Scientist: The target is coenzyme PQQ synthesis protein D (PqqD) from Pedobacter sp. BAL39: MDKIQLSTLIERNPEIMATAIDGEFVMMSIETGKYYGLNNIGSRIWELIEKKSDVTSICHQLTEEYNVIEDECNQQVIELLEQMKAQNIINTY

The starting binder is a nanobody: QVQLQESGGGLVQPGGSLRLSCAASGSDKIPDEMGWYRQPPGKQREWVATIDNGLRANYADSVKGRFAISRDNAKNTVYLQMNDLKPEDTAVYYCNAERAGLYSWGQGTQVTVSS

Backbone model:
């Protein structure tokens, strides 16, 4: 599988059921029955990919909303997205 | 994919000890944080202890001084040493791991403290 880059398009996997509890998402894979959780920043990313979005757009929105350096934001966002991809929580294009 | 496998649960008398283990596999990077949660019968899941990749540990007040969390980064394994066990410690114990803001959970191991 190709690594995620700034131009990669990110889409929610529709087989993931998610609900917010106290501002953070709890998710379950319908396919595997496994549960996952996202911290505050990860939960915001989940909201931002309600529609298919590229990594650059996600990162720009986050740097406007949070006090983070762009390069650090890119690295952290890509690392989270790679973890989500590995668990089949998202699709990438 | 990251897989979490707990072991070491069982039946023990009050005052006894158990050591839980949880191995993480399926990734070439160690988790940023690993930890233990527990779910007592009929109650909500509650946090027990966490340990980061720099080996700094934090504990719930109810287990401080009795439980010790440790981590072997080379084996991608977290341990929970449970001493002076009480009936109130009876629960299913779940391992968790966090990386980059994504949390994953194991299947749990039963610990029963009964006289």
């Amino acid at each position: 599988m190709d690594k995620i880059q700034l131009s990669t398009l990110i889409e929610r996997n529709p087989e993931i059921m998610a609900t917010a509890i106290d501002g953070e998402f709890v998710m379950m894979s319908i396919e595997t029955g496994k549960y996952y959780g996202l911290n505050n920043i990860g939960s915001r990313i989940w909201e931002l990919i309600e529609k298919k979005s590229d990594v650059t757009s996600i990162c720009h929105q986050l740097t406007e909303e949070y006090n983070v350096i762009e390069d650090e934001c890119n690295q952290q966002v890509i690392e989270l997205l790679e973890q989500m991809k590995a668990q089949n929580i998202i699709n990438t294009y | 994919q990251v897989q979490l496998q707990e072991s070491g649960g069982g039946l023990v008398q009050p005052g006894g000890s158990l050591r839980l283990s949880c191995a993480a596999s399926g990734s070439d990077k160690i988790p940023d944080e690993m930890g233990w949660y527990r779910q007592p019968p009929g109650k909500q899941r509650e946090w027990v202890a966490t340990i980061d990749n720099g080996l700094r540990a934090n504990y719930a007040d109810s287990v401080k001084g009795r439980f010790a969390i440790s981590r072997d980064n080379a084996k991608n394994t977290v341990y929970l040493q449970m001493n002076d066990l009480k009936p109130e410690d009876t629960a299913v114990y779940y391992c968790n791991a966090e990386r980059a803001g994504l949390y994953s959970w194991g299947q749990g191991t039963q610990v029963t403290v009964s006289s």

Where do they meet?

Colleague: Along a target strand, Lys34 to Leu38, and a helical face carrying Glu79, Leu80, Gln83, Met84 and Gln87. In the binder's CDR3 loop, Gly101 and Tyr103 form backbone hydrogen bonds with target Asn39 and Gly37, while Arg99, Ala100 and Leu102 meet the helix. Numbering is sequential along each chain, not an antibody scheme. All structures and binding changes here are computed, not measured.

Scientist: Should the variant with p.Arg99Leu and p.Gly101Trp be considered a downgrade from the start?

Colleague: Yes, a predicted downgrade. Binder Arg99 starts with a salt bridge to target Glu79 and rests against Gln83. Leucine cannot pair charges, and tryptophan adds bulk where the binder's backbone meets target Asn39. Either could hurt, but the variant has no reliable placement on the target to show how.

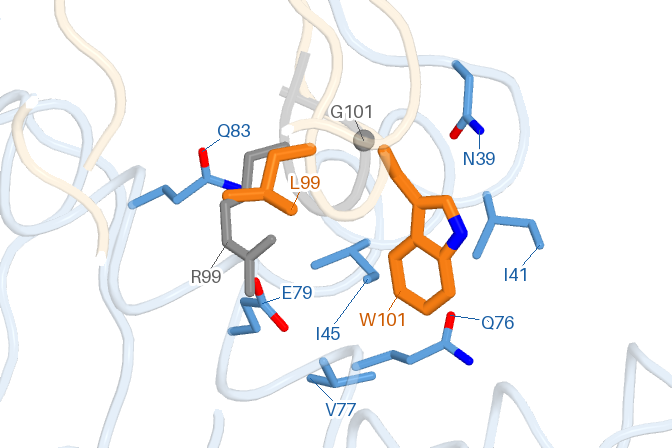
Substitutions p.Arg99Leu and p.Gly101Trp near target Asn39, Glu79 and Gln83, with old side chains gray, new ones orange and target residues blue. Here and below, any dashes link polar atoms that lie close in one sampled model; a bond that most other predictions lack is treated as absent in the text.

Scientist: Help me understand how p.Arg99Gln with p.Leu102Glu affects recognition of the target.

Colleague: Predicted recognition suffers. Binder Leu102 sits in a largely nonpolar patch of target Leu38, Gln83, Met84 and Ile89. The new contacts are uncertain, but burying glutamate there is probably costly, and glutamine at 99 gives up the salt bridge.

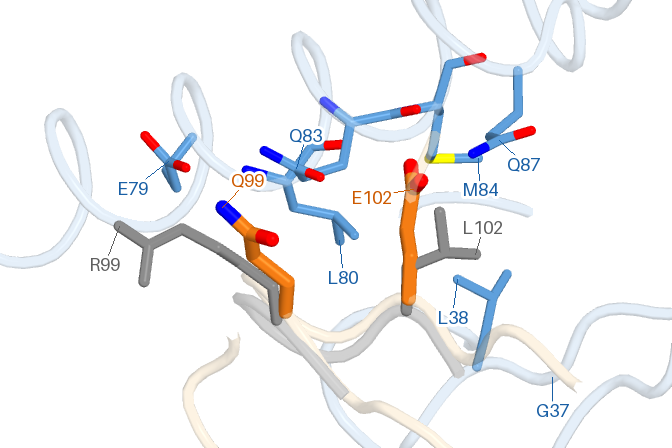
Substitutions p.Arg99Gln and p.Leu102Glu, overlaid on the earlier pose, near target Leu38, Glu79 and Met84.

Scientist: Could p.Arg99Lys, p.Ala100Lys and p.Leu102Tyr together give a tighter hold?

Colleague: No, a looser hold is expected. The binder's small Ala100 lies against target Glu79 and Leu80, so enlarging both it and Leu102 may crowd the helix. No dependable arrangement emerges, and no single substitution can be blamed.

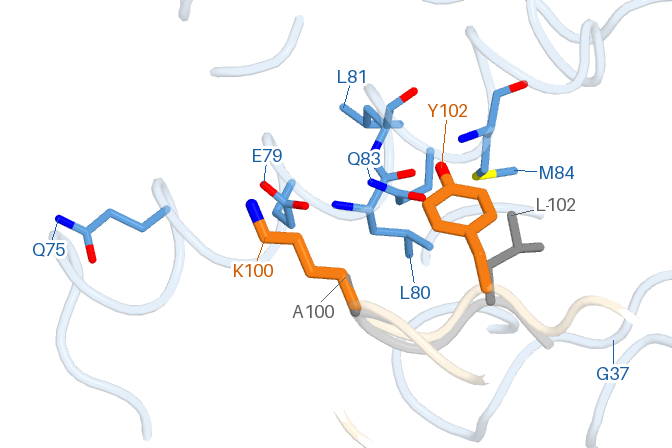
Substitutions p.Ala100Lys and p.Leu102Tyr, overlaid on the earlier pose, near target Glu79, Leu80 and Met84.

Scientist: Categorise p.Lys29Leu with p.Leu102Phe and p.Ser104Trp: affinity-enhancing, reducing or neutral?

Colleague: Affinity-reducing, by prediction. Binder Lys29, in CDR1, loses the charge that pairs with target Glu79. Large rings replace Leu102 and Ser104, the latter only grazing target Tyr35, Tyr36 and Gln87. The rings may not fit, though their positions are unresolved.

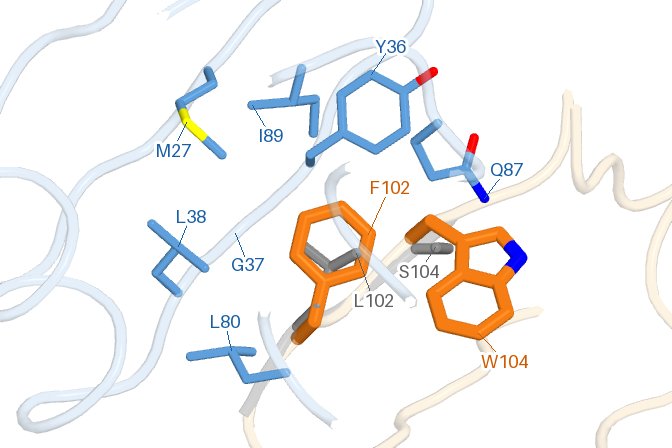
Substitutions p.Leu102Phe and p.Ser104Trp near target Tyr36, Leu38, Gln87 and Ile89.

Scientist: How would p.Leu102Lys alone change the interaction?

Colleague: It is predicted to weaken it. The binder can no longer be placed with confidence. The likely reason is that target Leu38, Met84 and Ile89 suit a hydrocarbon side chain and offer a charged tip no replacement for water.

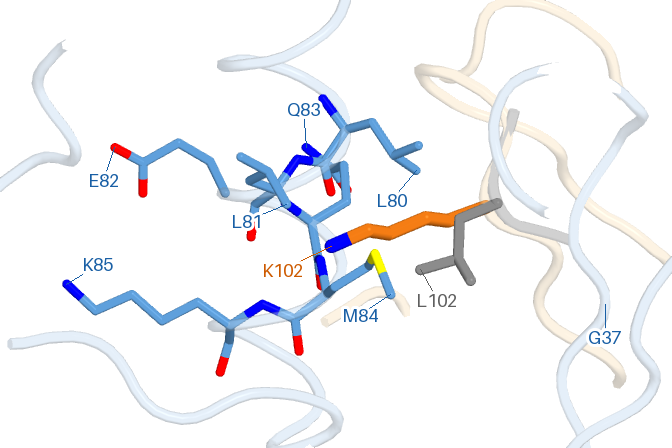
Substitution p.Leu102Lys, overlaid on the earlier pose, near target Leu80, Gln83 and Met84.

Scientist: Could p.Ala100Ile with p.Leu102Val cost the binder some grip?

Colleague: Yes, the modelled grip loosens. Both new residues are nonpolar, but valine may fall short of target Met84 and Ile89, while isoleucine may crowd target Glu79 and Leu80. Without a trustworthy structure, both remain inferences.

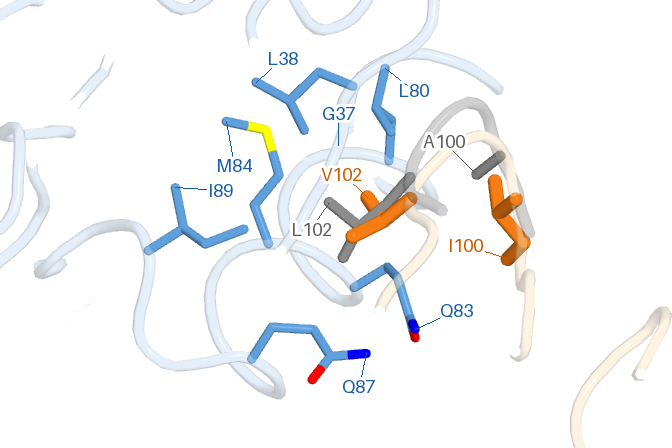
Substitutions p.Ala100Ile and p.Leu102Val near target Leu80, Met84 and Ile89.

Scientist: Is the variant with p.Tyr103Thr and p.Ser104Leu a downgrade?

Colleague: No, a predicted upgrade, and it becomes the best design so far. Binder Leu104 settles against target Tyr36 and Gln87, which serine only brushes. Binder Thr103 keeps the backbone bond and packing with target Gly37 but gives up tyrosine's contacts with Leu38 and Asn39. Elsewhere, binder Arg99 gains hydrogen bonds to target Gln83, and Leu102 loses touch with target Leu38. The added nonpolar packing plausibly outweighs the losses, though neither substitution is isolated.

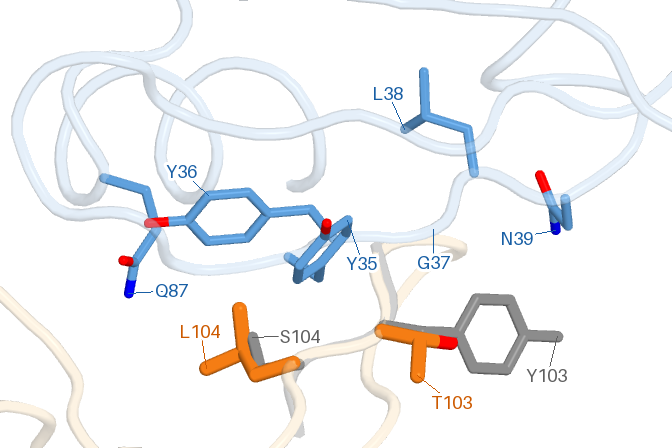
Substitutions p.Tyr103Thr and p.Ser104Leu near target Tyr36, Gly37 and Gln87.

Scientist: Building on that, what do p.Leu102Gln and p.Leu104Ile do to recognition?

Colleague: Predicted recognition suffers greatly, and no convincing complex forms in the model. Glutamine brings a polar amide to where leucine meets target Gln83, Met84 and Ile89. Isoleucine may also fit target Tyr36 and Gln87 less well.

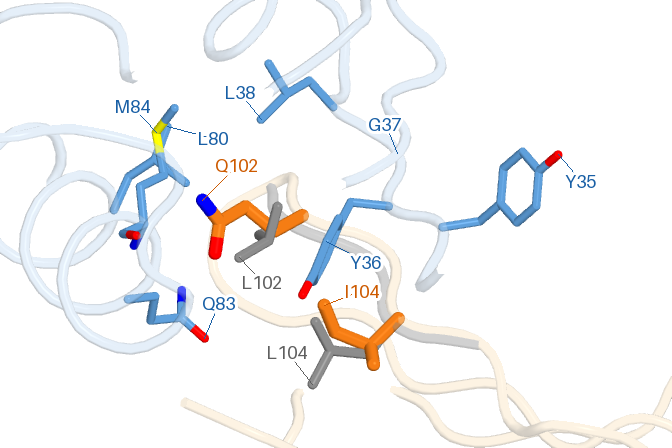
Substitutions p.Leu102Gln and p.Leu104Ile, overlaid on the earlier pose, near target Tyr36, Gln83 and Met84.

Scientist: Could p.Ala100Gly with p.Thr103Tyr tighten the hold?

Colleague: No, the computed hold is looser. The restored tyrosine regains target Leu38 and Asn39, but glycine loses alanine's packing against target Glu79 and only skims Leu80 and Gln83. Binder Arg99 also drops a hydrogen bond to target Gln83. Lost packing or a floppier loop could be responsible, but tyrosine cannot be cleared.

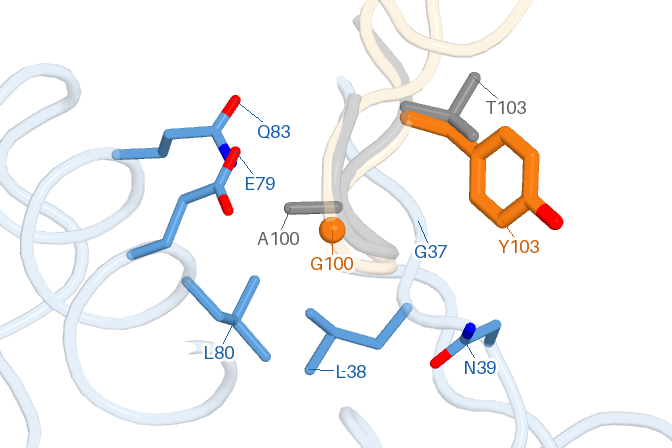
Substitutions p.Ala100Gly and p.Thr103Tyr near target Gly37, Leu38, Asn39 and Glu79.

Scientist: How would you categorise p.Arg99Gly for affinity?

Colleague: As affinity-reducing in the prediction. Arginine supplies packing, a salt bridge to target Glu79 and hydrogen bonds to Gln83. Glycine hardly reaches Gln83, which suggests this position needs a side chain long enough to engage the helix.

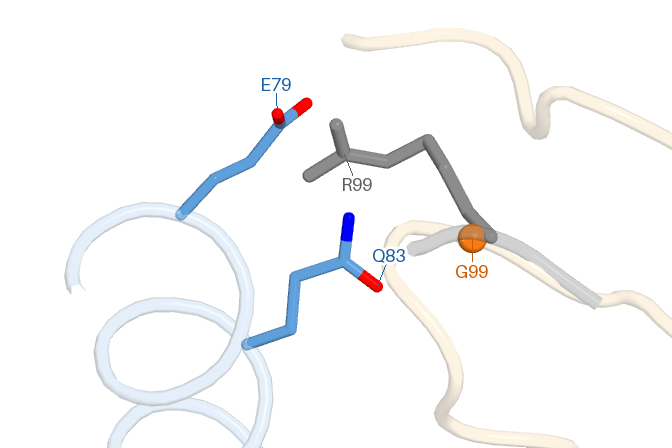
Substitution p.Arg99Gly near target Glu79 and Gln83.

Scientist: How would p.Leu102Ile change the interaction?

Colleague: It is expected to weaken it sharply. Leucine's fit against target Gln83, Met84 and Ile89 gives way to an uncertain placement. Isoleucine is the same size and also nonpolar but branches nearer the backbone, so shape appears to matter here.

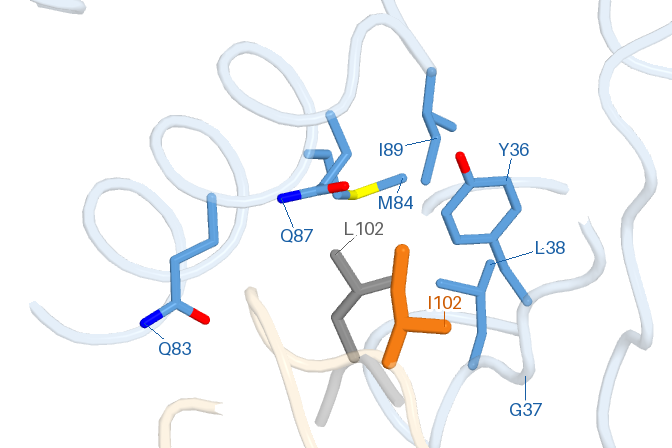
Substitution p.Leu102Ile near target Gln83, Met84 and Ile89.

Scientist: Could p.Gly101Met cost some grip?

Colleague: Yes, the predicted grip loosens. Methionine keeps the backbone bond to target Asn39 and adds packing against Asn39, Ile41, Gly42, Gln76 and Leu80. However, binder Leu102 loses contact with target Met84 and Ile89, so the new contacts seem to come at the expense of more valuable ones.

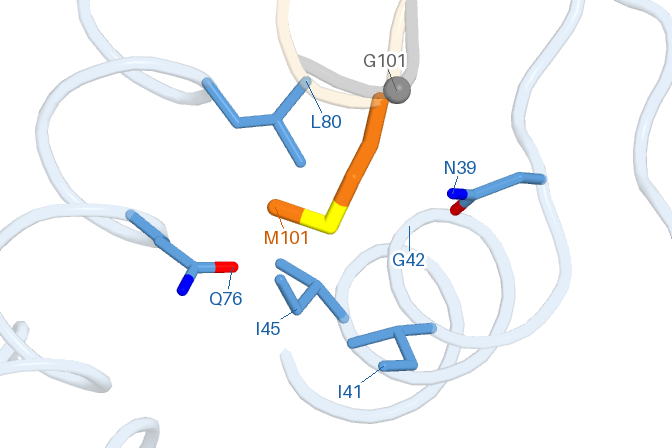
Substitution p.Gly101Met near target Asn39, Ile41, Gln76 and Leu80.

Scientist: Should p.Arg99Lys alone count as a downgrade from the best design so far?

Colleague: No, a predicted upgrade, and it is carried forward. Lysine retains the salt bridge to target Glu79 and leans on Gln83, without arginine's hydrogen bonds. Keeping the positive charge may explain why it is tolerated, but the contacts do not explain the gain.

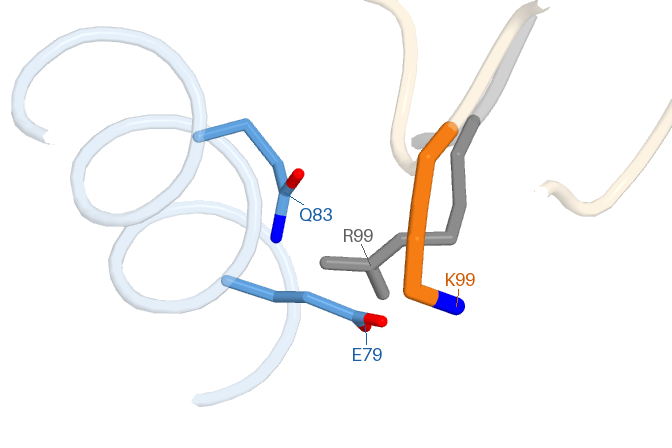
Substitution p.Arg99Lys near target Glu79 and Gln83.

Scientist: I wonder how p.Arg56Ser affects recognition.

Colleague: Recognition suffers in the model. Neither residue at this binder CDR2 position keeps contact with the target, so the interface offers no explanation.

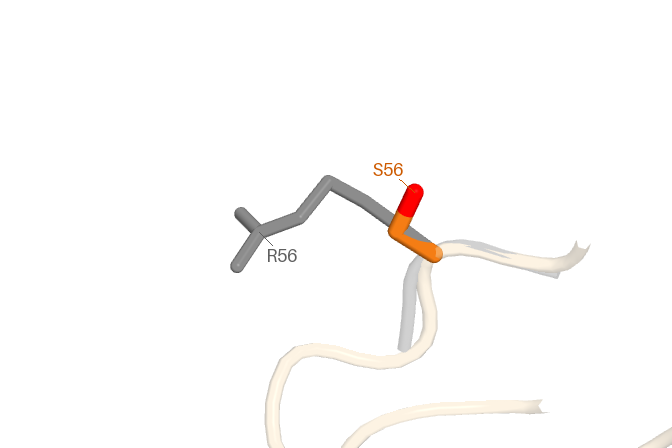
Substitution p.Arg56Ser, with no target residue close enough to draw.

Scientist: Could p.Lys29Thr with p.Asp32Asn give a tighter hold?

Colleague: No, the predicted hold stays similar, and the pair is not adopted. In the best design so far, binder Lys29 already lacks its original salt bridge, and neither CDR1 position steadily touches the target before or after.

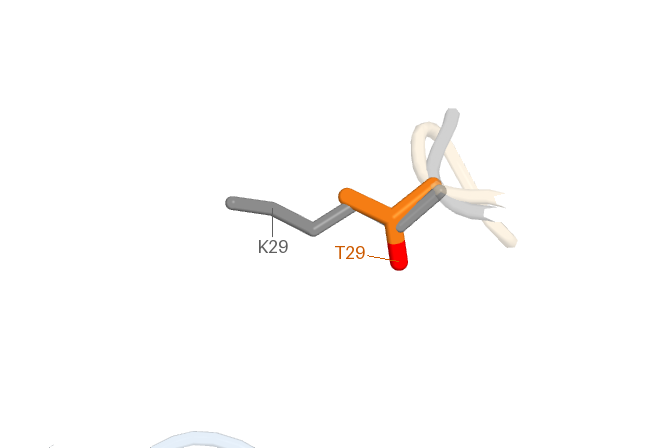
Substitution p.Lys29Thr, with no target residue close enough to draw.

Scientist: Categorise p.Lys29Thr, p.Pro31Phe and p.Asp32Asn together.

Colleague: Affinity-enhancing, by prediction, and all are kept. Only p.Pro31Phe distinguishes this from the previous variant, so it makes the difference in this setting. Yet binder positions 31 and 32 make no lasting target contact before or after, and Thr29 merely brushes target Gln83. Removing proline might let CDR1 settle differently, but the contacts do not account for the result.

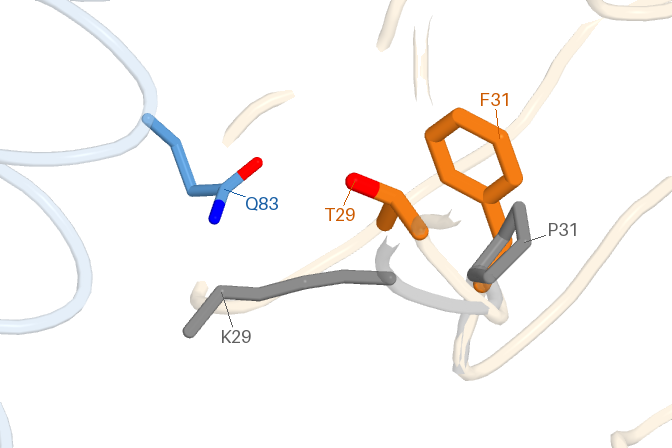
Substitutions p.Lys29Thr and p.Pro31Phe with target Gln83.

Scientist: Which design is best overall?

Colleague: That last variant: QVQLQESGGGLVQPGGSLRLSCAASGSDTIFNEMGWYRQPPGKQREWVATIDNGLRANYADSVKGRFAISRDNAKNTVYLQMNDLKPEDTAVYYCNAEKAGLTLWGQGTQVTVSS

It carries p.Lys29Thr, p.Pro31Phe, p.Asp32Asn, p.Arg99Lys, p.Tyr103Thr and p.Ser104Leu. Its predicted binding is far better than the starting design's, with moderate confidence in the modelled interface.

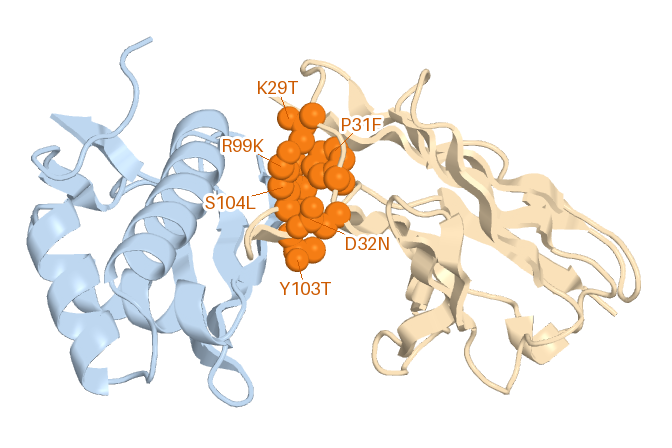
The whole final complex, target pale blue and binder pale orange, with side chains that differ from the start as orange spheres.

Scientist: What does this target want from a binder?

Colleague: The predictions favor backbone pairing along the target strand and adjoining loop, with binder Gly101, Thr103 and Trp105 bonding to target Asn39, Gly37 and Tyr35 respectively. Alongside, they favor leucine at binder 102, against target Tyr36, Gln83, Met84 and Ile89. Every variant replacing it fares worse, though only lysine and isoleucine are tried alone. Binder Leu104, introduced together with Thr103, adds nonpolar packing against target Tyr36 and Gln87.

At binder 99 they favor a long, positive side chain, lysine over arginine, although in the final model it rests on target Gln83 without the Glu79 salt bridge. They also favor keeping the binder's small Ala100 and Gly101 and, for reasons the contacts leave open, having Phe31 and Arg56. They argue against charge, polarity or altered shape at 102, bulk at 101 and removing the side chain at 99.